Designing an antibody Fv against the RNase III domain of Ribonuclease 3

A phenylalanine set among polar loop residues is the most distinctive feature of this site on the RNase III domain of Ribonuclease 3 from Wigglesworthia glossinidia brevipalpis. All structures and changes in binding here come from computation, not measurement.

Target sequence: FNKLQKKMGYLFHNNIILKQALTHRSFSSKNNERLEFLGDSILNYIISDALYNNFTNIPEGKLSQMRSYLVRGNTLAEIAREFCLGDYLILGIGEVKTGGKNRDSILSNAMEAIIGGIFLDSN

Starting Fv: VH: QITLKESGPTLVKPTQTLTLTCTVSGFSLTEDGVHWIRQPPGKALEWLGVIYYNGDKEYNAAFMSRLTITKDNSKNQVVLTMNNMDPVDTATYYCARLFGPPYAFAYWGQGTLVTVSS VL: DIQMTQSPSSLSASVGDRVTITCKASQDIDDDLAWYQQKPGKAPKLLIYDASKRATGVPDRFSGSGYGTDFTFTISSLQPEDIATYFCQQGYSGPFTFGQGTKLEIK

This is the structural model for those sequences.
Amino acid sequence: FNKLQKKMGYLFHNNIILKQALTHRSFSSKNNERLEFLGDSILNYIISDALYNNFTNIPEGKLSQMRSYLVRGNTLAEIAREFCLGDYLILGIGEVKTGGKNRDSILSNAMEAIIGGIFLDSN
Amino acid sequence: QITLKESGPTLVKPTQTLTLTCTVSGFSLTEDGVHWIRQPPGKALEWLGVIYYNGDKEYNAAFMSRLTITKDNSKNQVVLTMNNMDPVDTATYYCARLFGPPYAFAYWGQGTLVTVSS
Amino acid sequence: DIQMTQSPSSLSASVGDRVTITCKASQDIDDDLAWYQQKPGKAPKLLIYDASKRATGVPDRFSGSGYGTDFTFTISSLQPEDIATYFCQQGYSGPFTFGQGTKLEIK
């Protein structure tokens, strides 16, 4: 986990939270689904704040389109691949067998879960 | 403390069905899965299969035609059933819990030797 | 299935010796390799995971290295209590597979 944390630029105080953020529902009931739920909201807030402050003359409808593009699953999956996140995922054997380490939806959900985890771990 | 313990018959006749029970404590079967692994005398360990927290199962293809894994969450029990036993199935049978993300087995039962002979 | 080949199959050494055991995977498994110690009549005990990381409570004399297909397990100074059979195990993909083991004896 230390290599991943250095790539992300955040060191977890409670590594149990990071482990849970990396755990897919195929492996354990202590998985990342609730962290993903939290992280989705936090990500949308952060991106909305950045767009609002950087594009002062853009109407709301366009800002919403820009936000939707930036937070969509395939964008998050691309970022996850830059961190080699697939190497740290905790999946059930059946999910690994079907290529789950490289699946966009699993990668994007784990990225949102990590964001939710950082929020809880940091405050 | 996490523990697993195998129980069941130690002698089975050829063609009979083996039924083994793994009793767990220190964790809930609604949280994590349990694996079955066997070791024939003097030979390598063989992974048999897993039942996950939600009831999903994966079997080793070499055994899946005669292997069934079930569980009872309220009793903390996982049950291995293996049909049509043969003398080559003589082995020590273990239940174990996987330590992810390295996918290594950190928790093992003591094992039970099952001998298949007439 | 991923085949795990250990060598040697047995090894005899003196207390204080450096002992080396190798494990070869039939395909690239990254660092998803574990090493176990098994004493007669006992369940396996996890010693090393991720090829090189010691499990909790495992003495410093036990170490592992490797990546890809070739892996090494080392006991830096053999102790009398280290008499056991040692196995590697790949955790890269199911079915999980094990080496046939190396039986370690004291001269």

Numbering is sequential along each chain. The phenylalanine, F27, lies in the target's R25 to N31 loop. A second loop, L89 to G92, leads into a helix carrying I93 and K97. Each mutant is made from, and compared with, the best design so far, called the parent sequence.

1. VH Y52N comes with VL G94K. In CDR-H2, Y52 rests on target F27 and G92 and hydrogen bonds to the I93 backbone, while VL G94, in CDR-L3, only grazes I93. The mutant scores far below the parent sequence and is dropped. No reliable pose emerges, so either the lost ring or the added lysine could be responsible.

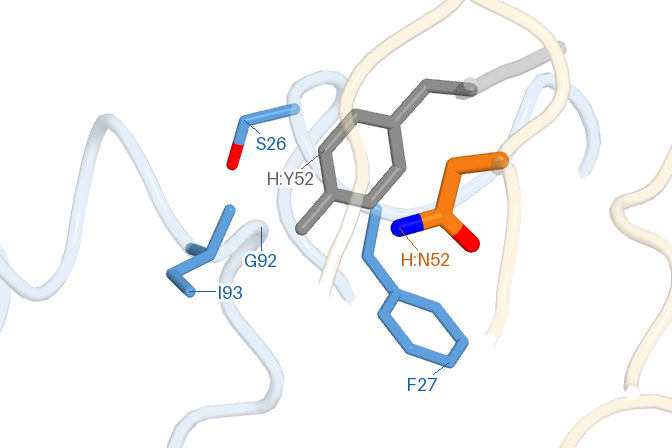
VH Y52N, with the old side chain in gray, the new one in orange and target S26, F27, G92 and I93 in blue. In every panel, a dashed line is a polar contact in that particular model; only those that persist from model to model count as bonds in the text.

2. VH F99E changes a CDR-H3 residue that brushes target K19, and VL A51T a CDR-L2 residue with no lasting contact. Predicted binding is essentially unchanged, and the parent sequence stays. E99 forms a salt bridge with K19, perhaps gaining only about as much as the charges lose by shedding water.

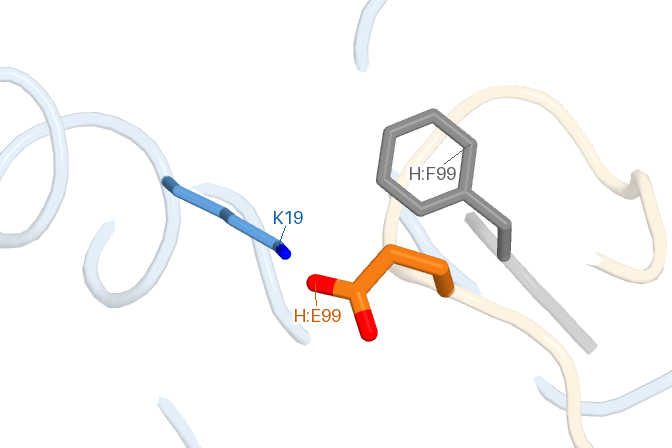
VH F99E beside target K19.

3. VH Y52P/Y103N is paired with VL G94R/F96V. Both tyrosines lie against target F27, with Y52 bonding to the I93 backbone and Y103, in CDR-H3, to that of L89 and L91. In CDR-L3, F96 presses on I93 and G94 skims it. Predicted binding is sharply reduced, and the mutant is discarded. It cannot be placed with confidence, plausibly because so much aromatic surface goes at once.

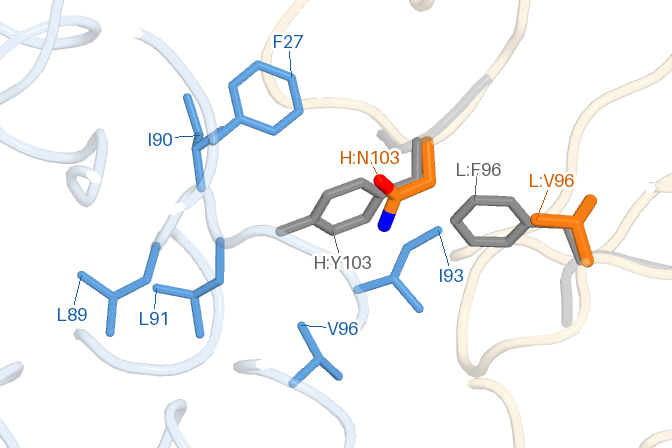
VH Y103N and VL F96V laid onto the parent's pose, near target F27, L89, L91 and I93.

4. VH Y52S/Y53L/E58W changes CDR-H2, alongside VL Y92D in CDR-L3. Y52 contacts target F27, G92 and I93, while Y53 covers F27 to S29 and bonds to the R25 backbone. E58 meets target G94 and pairs with K97, and Y92 just reaches V96 and K101. The modelled interface deteriorates severely, so nothing is kept. With no dependable pose, losing the CDR-H2 rings is only a suspected cause.

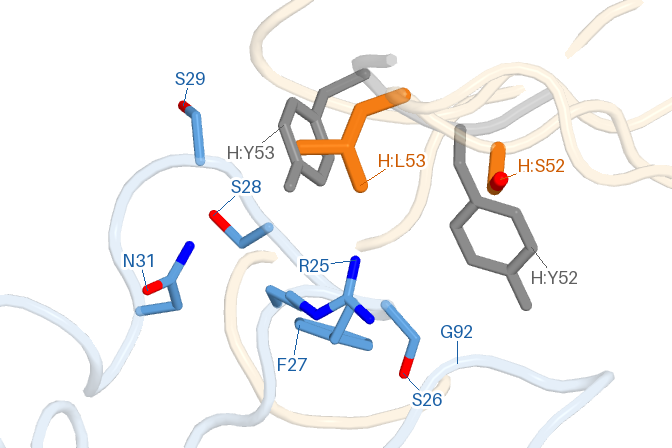
VH Y52S/Y53L with target R25 to S29 and G92.

5. VH E58Y replaces the glutamate that touches target G94 and pairs with K97, and VL S93D alters a CDR-L3 serine with no regular partner. The modelled interface improves, and this becomes the parent sequence. Y58 lies against target I93, G94 and K97, VL D93 takes over the salt bridge, and the VL G94 backbone gains a hydrogen bond to K97. The mutations seem complementary, adding packing while keeping the lysine paired, though neither is tested alone.

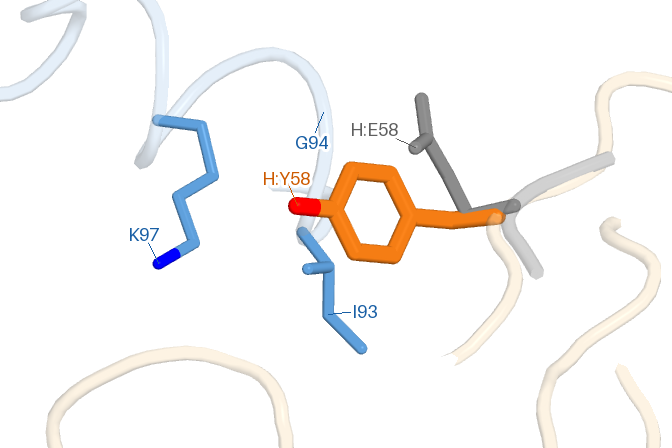
VH E58Y next to target I93, G94 and K97.

6. VH E31L/Y52L comes with VL D93Y. E31, in CDR-H1, bonds through its backbone to target S28 and S29 and pairs with K30. Y52 spans target F27, G92 and I93, and D93 pairs with K97. The mutant scores far below the parent sequence and is set aside. Its pose is unresolved, but the new side chains can supply neither those salt bridges nor the hydrogen bond of Y52, which may explain the fall.

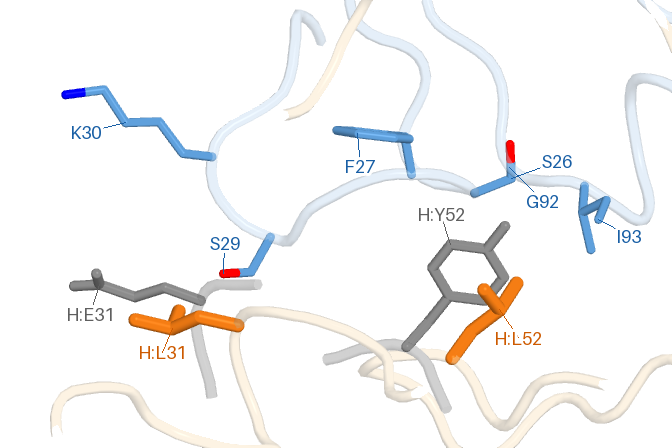
VH E31L/Y52L with target F27, S29, K30, G92 and I93.

7. VH G55D/F99L/A106D and VL A51T alter positions in CDR-H2, CDR-H3 and CDR-L2 that have no persistent target contact in this parent sequence. Predicted binding is about the same, and none is carried forward. L99 grazes target K19 and the others still find no partner, which fits the flat result.

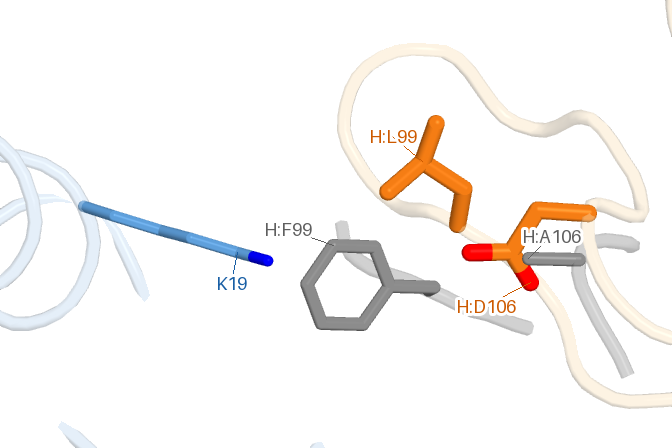
VH F99L/A106D with target K19.

8. In VH D32E/G55D/F99E/A106D, only D32 of CDR-H1 starts with a steady contact, a hydrogen bond to target S28. Predicted binding is improved, and all four mutations enter the parent sequence. E32 keeps that bond and E99 brushes target K19, while VH P101 loses a contact with target F1. The other three mutations have appeared in neutral mutants, so the longer reach of E32 may matter, but it is not isolated and the contacts show no clear gain.

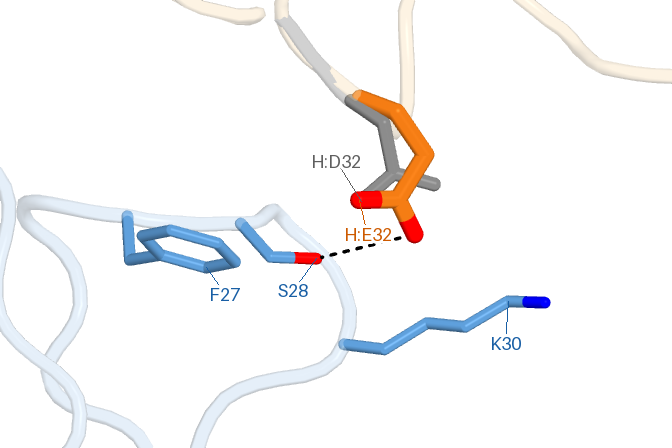
VH D32E near target F27, S28 and K30.

9. VH E32Q and VL D93T neutralize the acids that contact target S28 and K97, respectively. The modelled interface deteriorates, and both acids stay. Q32 still bonds to S28, but T93 only skims target V96. VH Y58 and VL G94 also let go of K97, and VH Y53 loses its packing against target R25. The losses around K97 look the likelier cause.

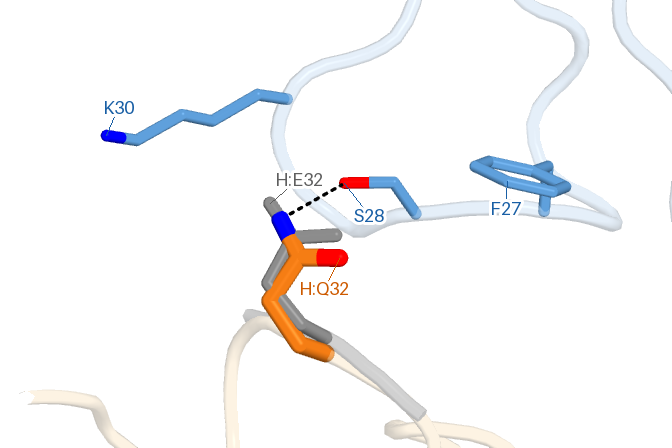
VH E32Q near target F27, S28 and K30.

10. VH L98K/Y103D changes two CDR-H3 residues lying against target F27, with Y103 also bonded to the L91 backbone. The mutant scores below the parent sequence and is dropped. K98 hardly reaches F27, D103 has no stable contact, and VH Y58 slips off target K97. Charged groups are probably poor substitutes for nonpolar surface around a phenyl ring.

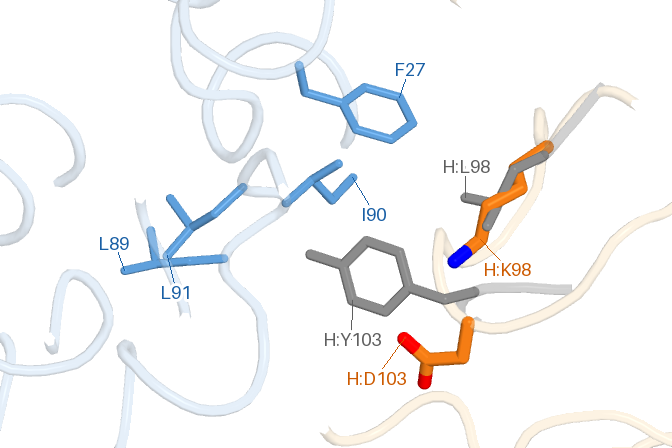
VH L98K/Y103D with target F27 and L89 to L91.

11. VH Y53H/L98Y joins VL G94P/F96M. Y53 covers target R25 and F27 to S29, and L98 touches F27. VL G94 bonds to target K97, and F96 rests on I93. Predicted binding is reduced, and the parent sequence stands. Y98, P94 and M96 preserve their predecessors' contacts, and P94 adds packing. H53 keeps the bond to the R25 backbone but stops packing against R25 and F27, making its smaller ring one suspect.

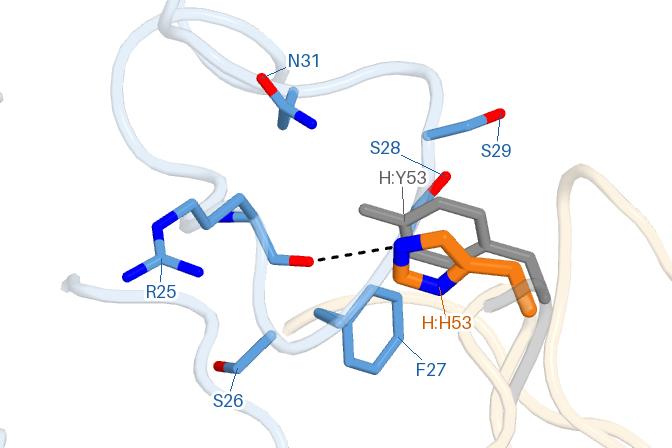
VH Y53H along target R25 to S29.

12. VH E31D/L98P is combined with VL A51T. E31 bonds to target S28 and S29 and pairs with K30, L98 leans on F27, and A51 has no regular contact. The mutant scores above the parent sequence and replaces it. D31 keeps the backbone bonds and trades the salt bridge for another hydrogen bond to S29. P98 only grazes F27, but VH P102 now settles against it. The shorter acid or a reshaped CDR-H3 could each account for the gain.

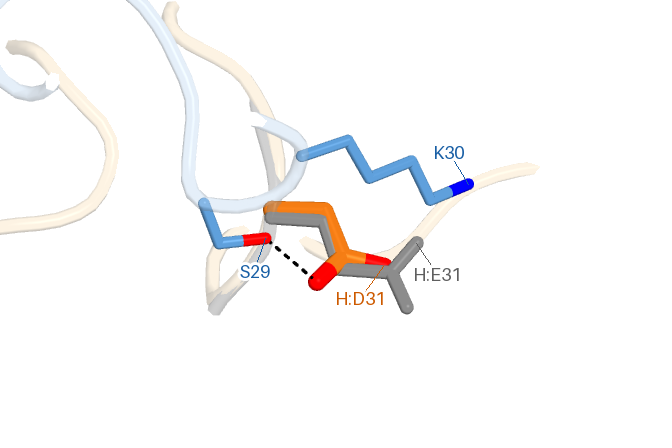
VH E31D beside target S29 and K30.

13. VH Y52E/Y103M comes with VL D93W. Y52 touches target F27 and G92 and bonds to the I93 backbone, Y103 bonds to the L91 backbone, and D93 pairs with K97. Predicted binding is greatly reduced, and the mutations are discarded. There is no trustworthy pose, as with every earlier replacement of Y52, which suggests that this tyrosine anchors the complex.

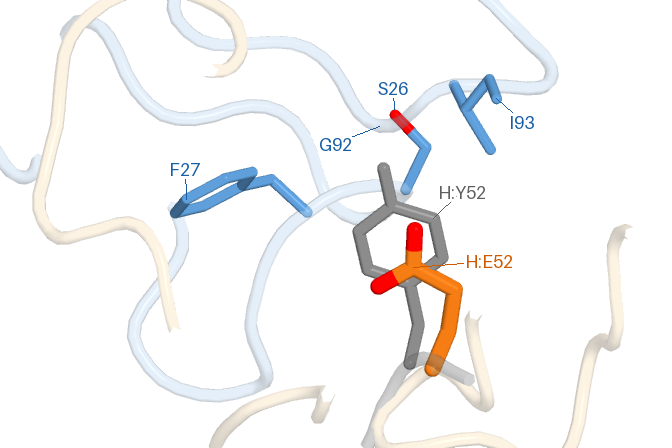
VH Y52E with target S26, F27, G92 and I93.

14. VH D31Q alters the residue bonded to target S28 and S29, and VL D93Q the partner of K97. The modelled interface deteriorates, so both aspartates remain. Q31 retains only the backbone bonds, Q93 makes no lasting contact, and VL G94 loses its bond to K97. A short carboxylate appears to suit one or both positions better than a longer, neutral amide.

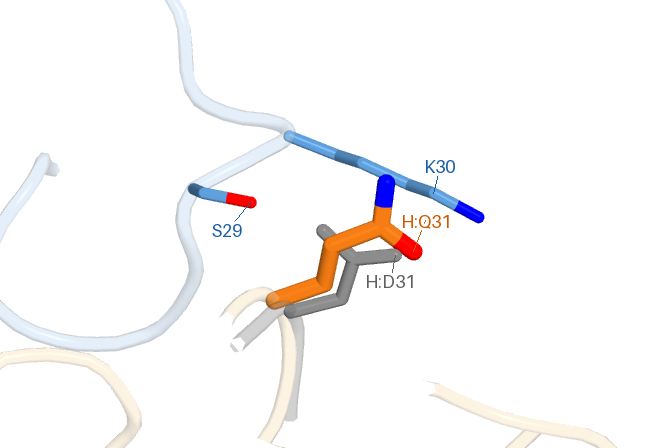
VH D31Q beside target S29 and K30.

15. VH Y53W/P102G replaces the tyrosine lying along target R25 and F27 to S29, and the CDR-H3 proline resting on F27 and I90. The mutant scores below the parent sequence and is not kept. Like histidine, W53 holds the backbone bond but loses packing against R25 and F27. G102 loses contact, and the VH E99 and G100 backbones release target K19. New contacts from VH T30, P101 and Y103 apparently fail to compensate.

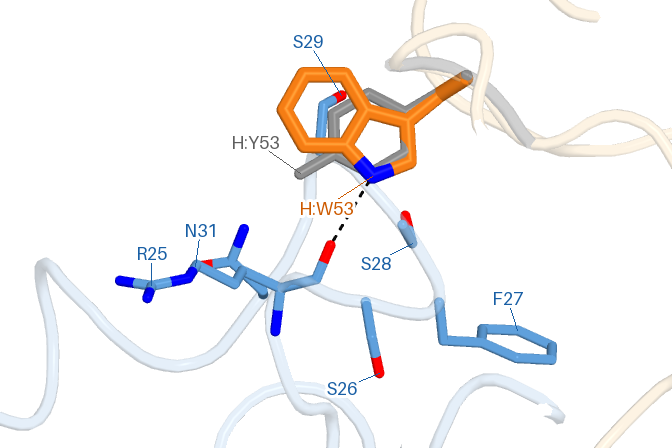
VH Y53W along target R25 to S29.

16. VH D55G/P98L/P102G restores two starting residues and puts glycine at 102. D55 has no steady partner, P98 skims target F27, and P102 lies against F27 and I90. Predicted binding is reduced, and the parent sequence is retained. L98 regains F27, VH E99 swaps its backbone bond to target K19 for a salt bridge, and VH P101 picks up F1 and K19, but G102 loses touch with the target. Both P102G mutants fall short, hinting that the proline's packing or stiffness matters.

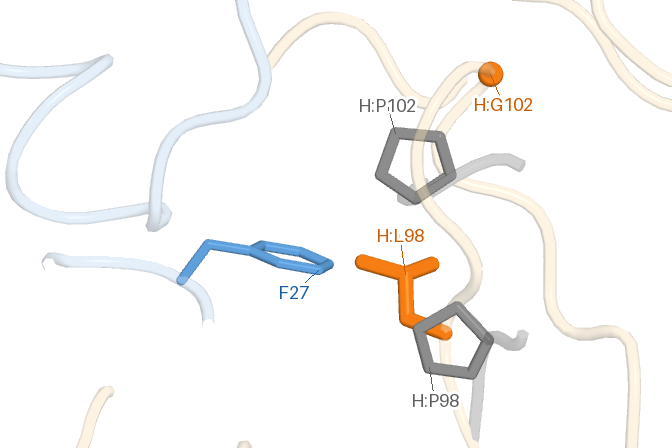
VH P98L/P102G near target F27, with the parent laid onto the mutant's pose.

The best design is mutant 12, which accumulates VH E31D/D32E/G55D/E58Y/L98P/F99E/A106D and VL A51T/S93D. It scores far above the starting Fv, and its interface is predicted with confidence.

Final Fv: VH: QITLKESGPTLVKPTQTLTLTCTVSGFSLTDEGVHWIRQPPGKALEWLGVIYYNDDKYYNAAFMSRLTITKDNSKNQVVLTMNNMDPVDTATYYCARPEGPPYAFDYWGQGTLVTVSS VL: DIQMTQSPSSLSASVGDRVTITCKASQDIDDDLAWYQQKPGKAPKLLIYDTSKRATGVPDRFSGSGYGTDFTFTISSLQPEDIATYFCQQGYDGPFTFGQGTKLEIK

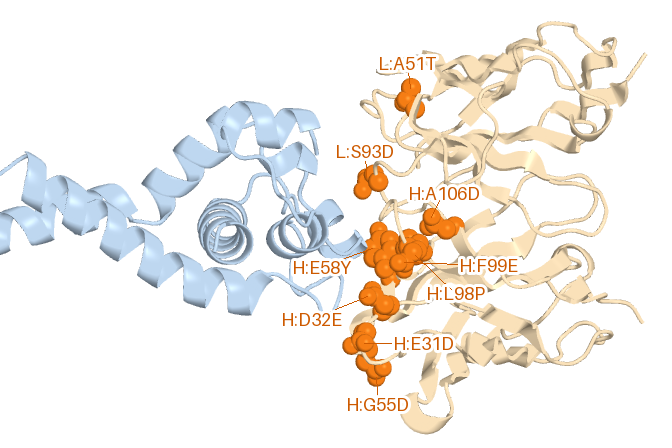
The final complex, with the target in pale blue, the Fv in pale orange and side chains that differ from the start as orange spheres.

The predictions favor rings around target F27 and I93, along with hydrogen bonds to the nearby backbone. Tyrosine offers both, and it is preferred at VH 52, 53 and 103. VH Y52 has the strongest case, although it is never mutated alone. VH P102 adds cover for F27 in the presence of VH P98, while VH W47, VH Y58 and VL F96 surround I93.

Among the polar contacts, the predictions favor aspartate at VL 93 facing target K97, and aspartate at VH 31 and glutamate at VH 32 facing target S29 and S28. Salt bridges are not equally useful: the one to target K19 brings no evident predicted gain, and the one to K30 disappears in an improved mutant.

The changes to avoid, all judged from combined mutations, are replacing VH Y52, putting other rings at VH 53, placing charges at VH 98 and 103 beside F27, using glycine at VH 102, and leaving target K97 without an acidic partner.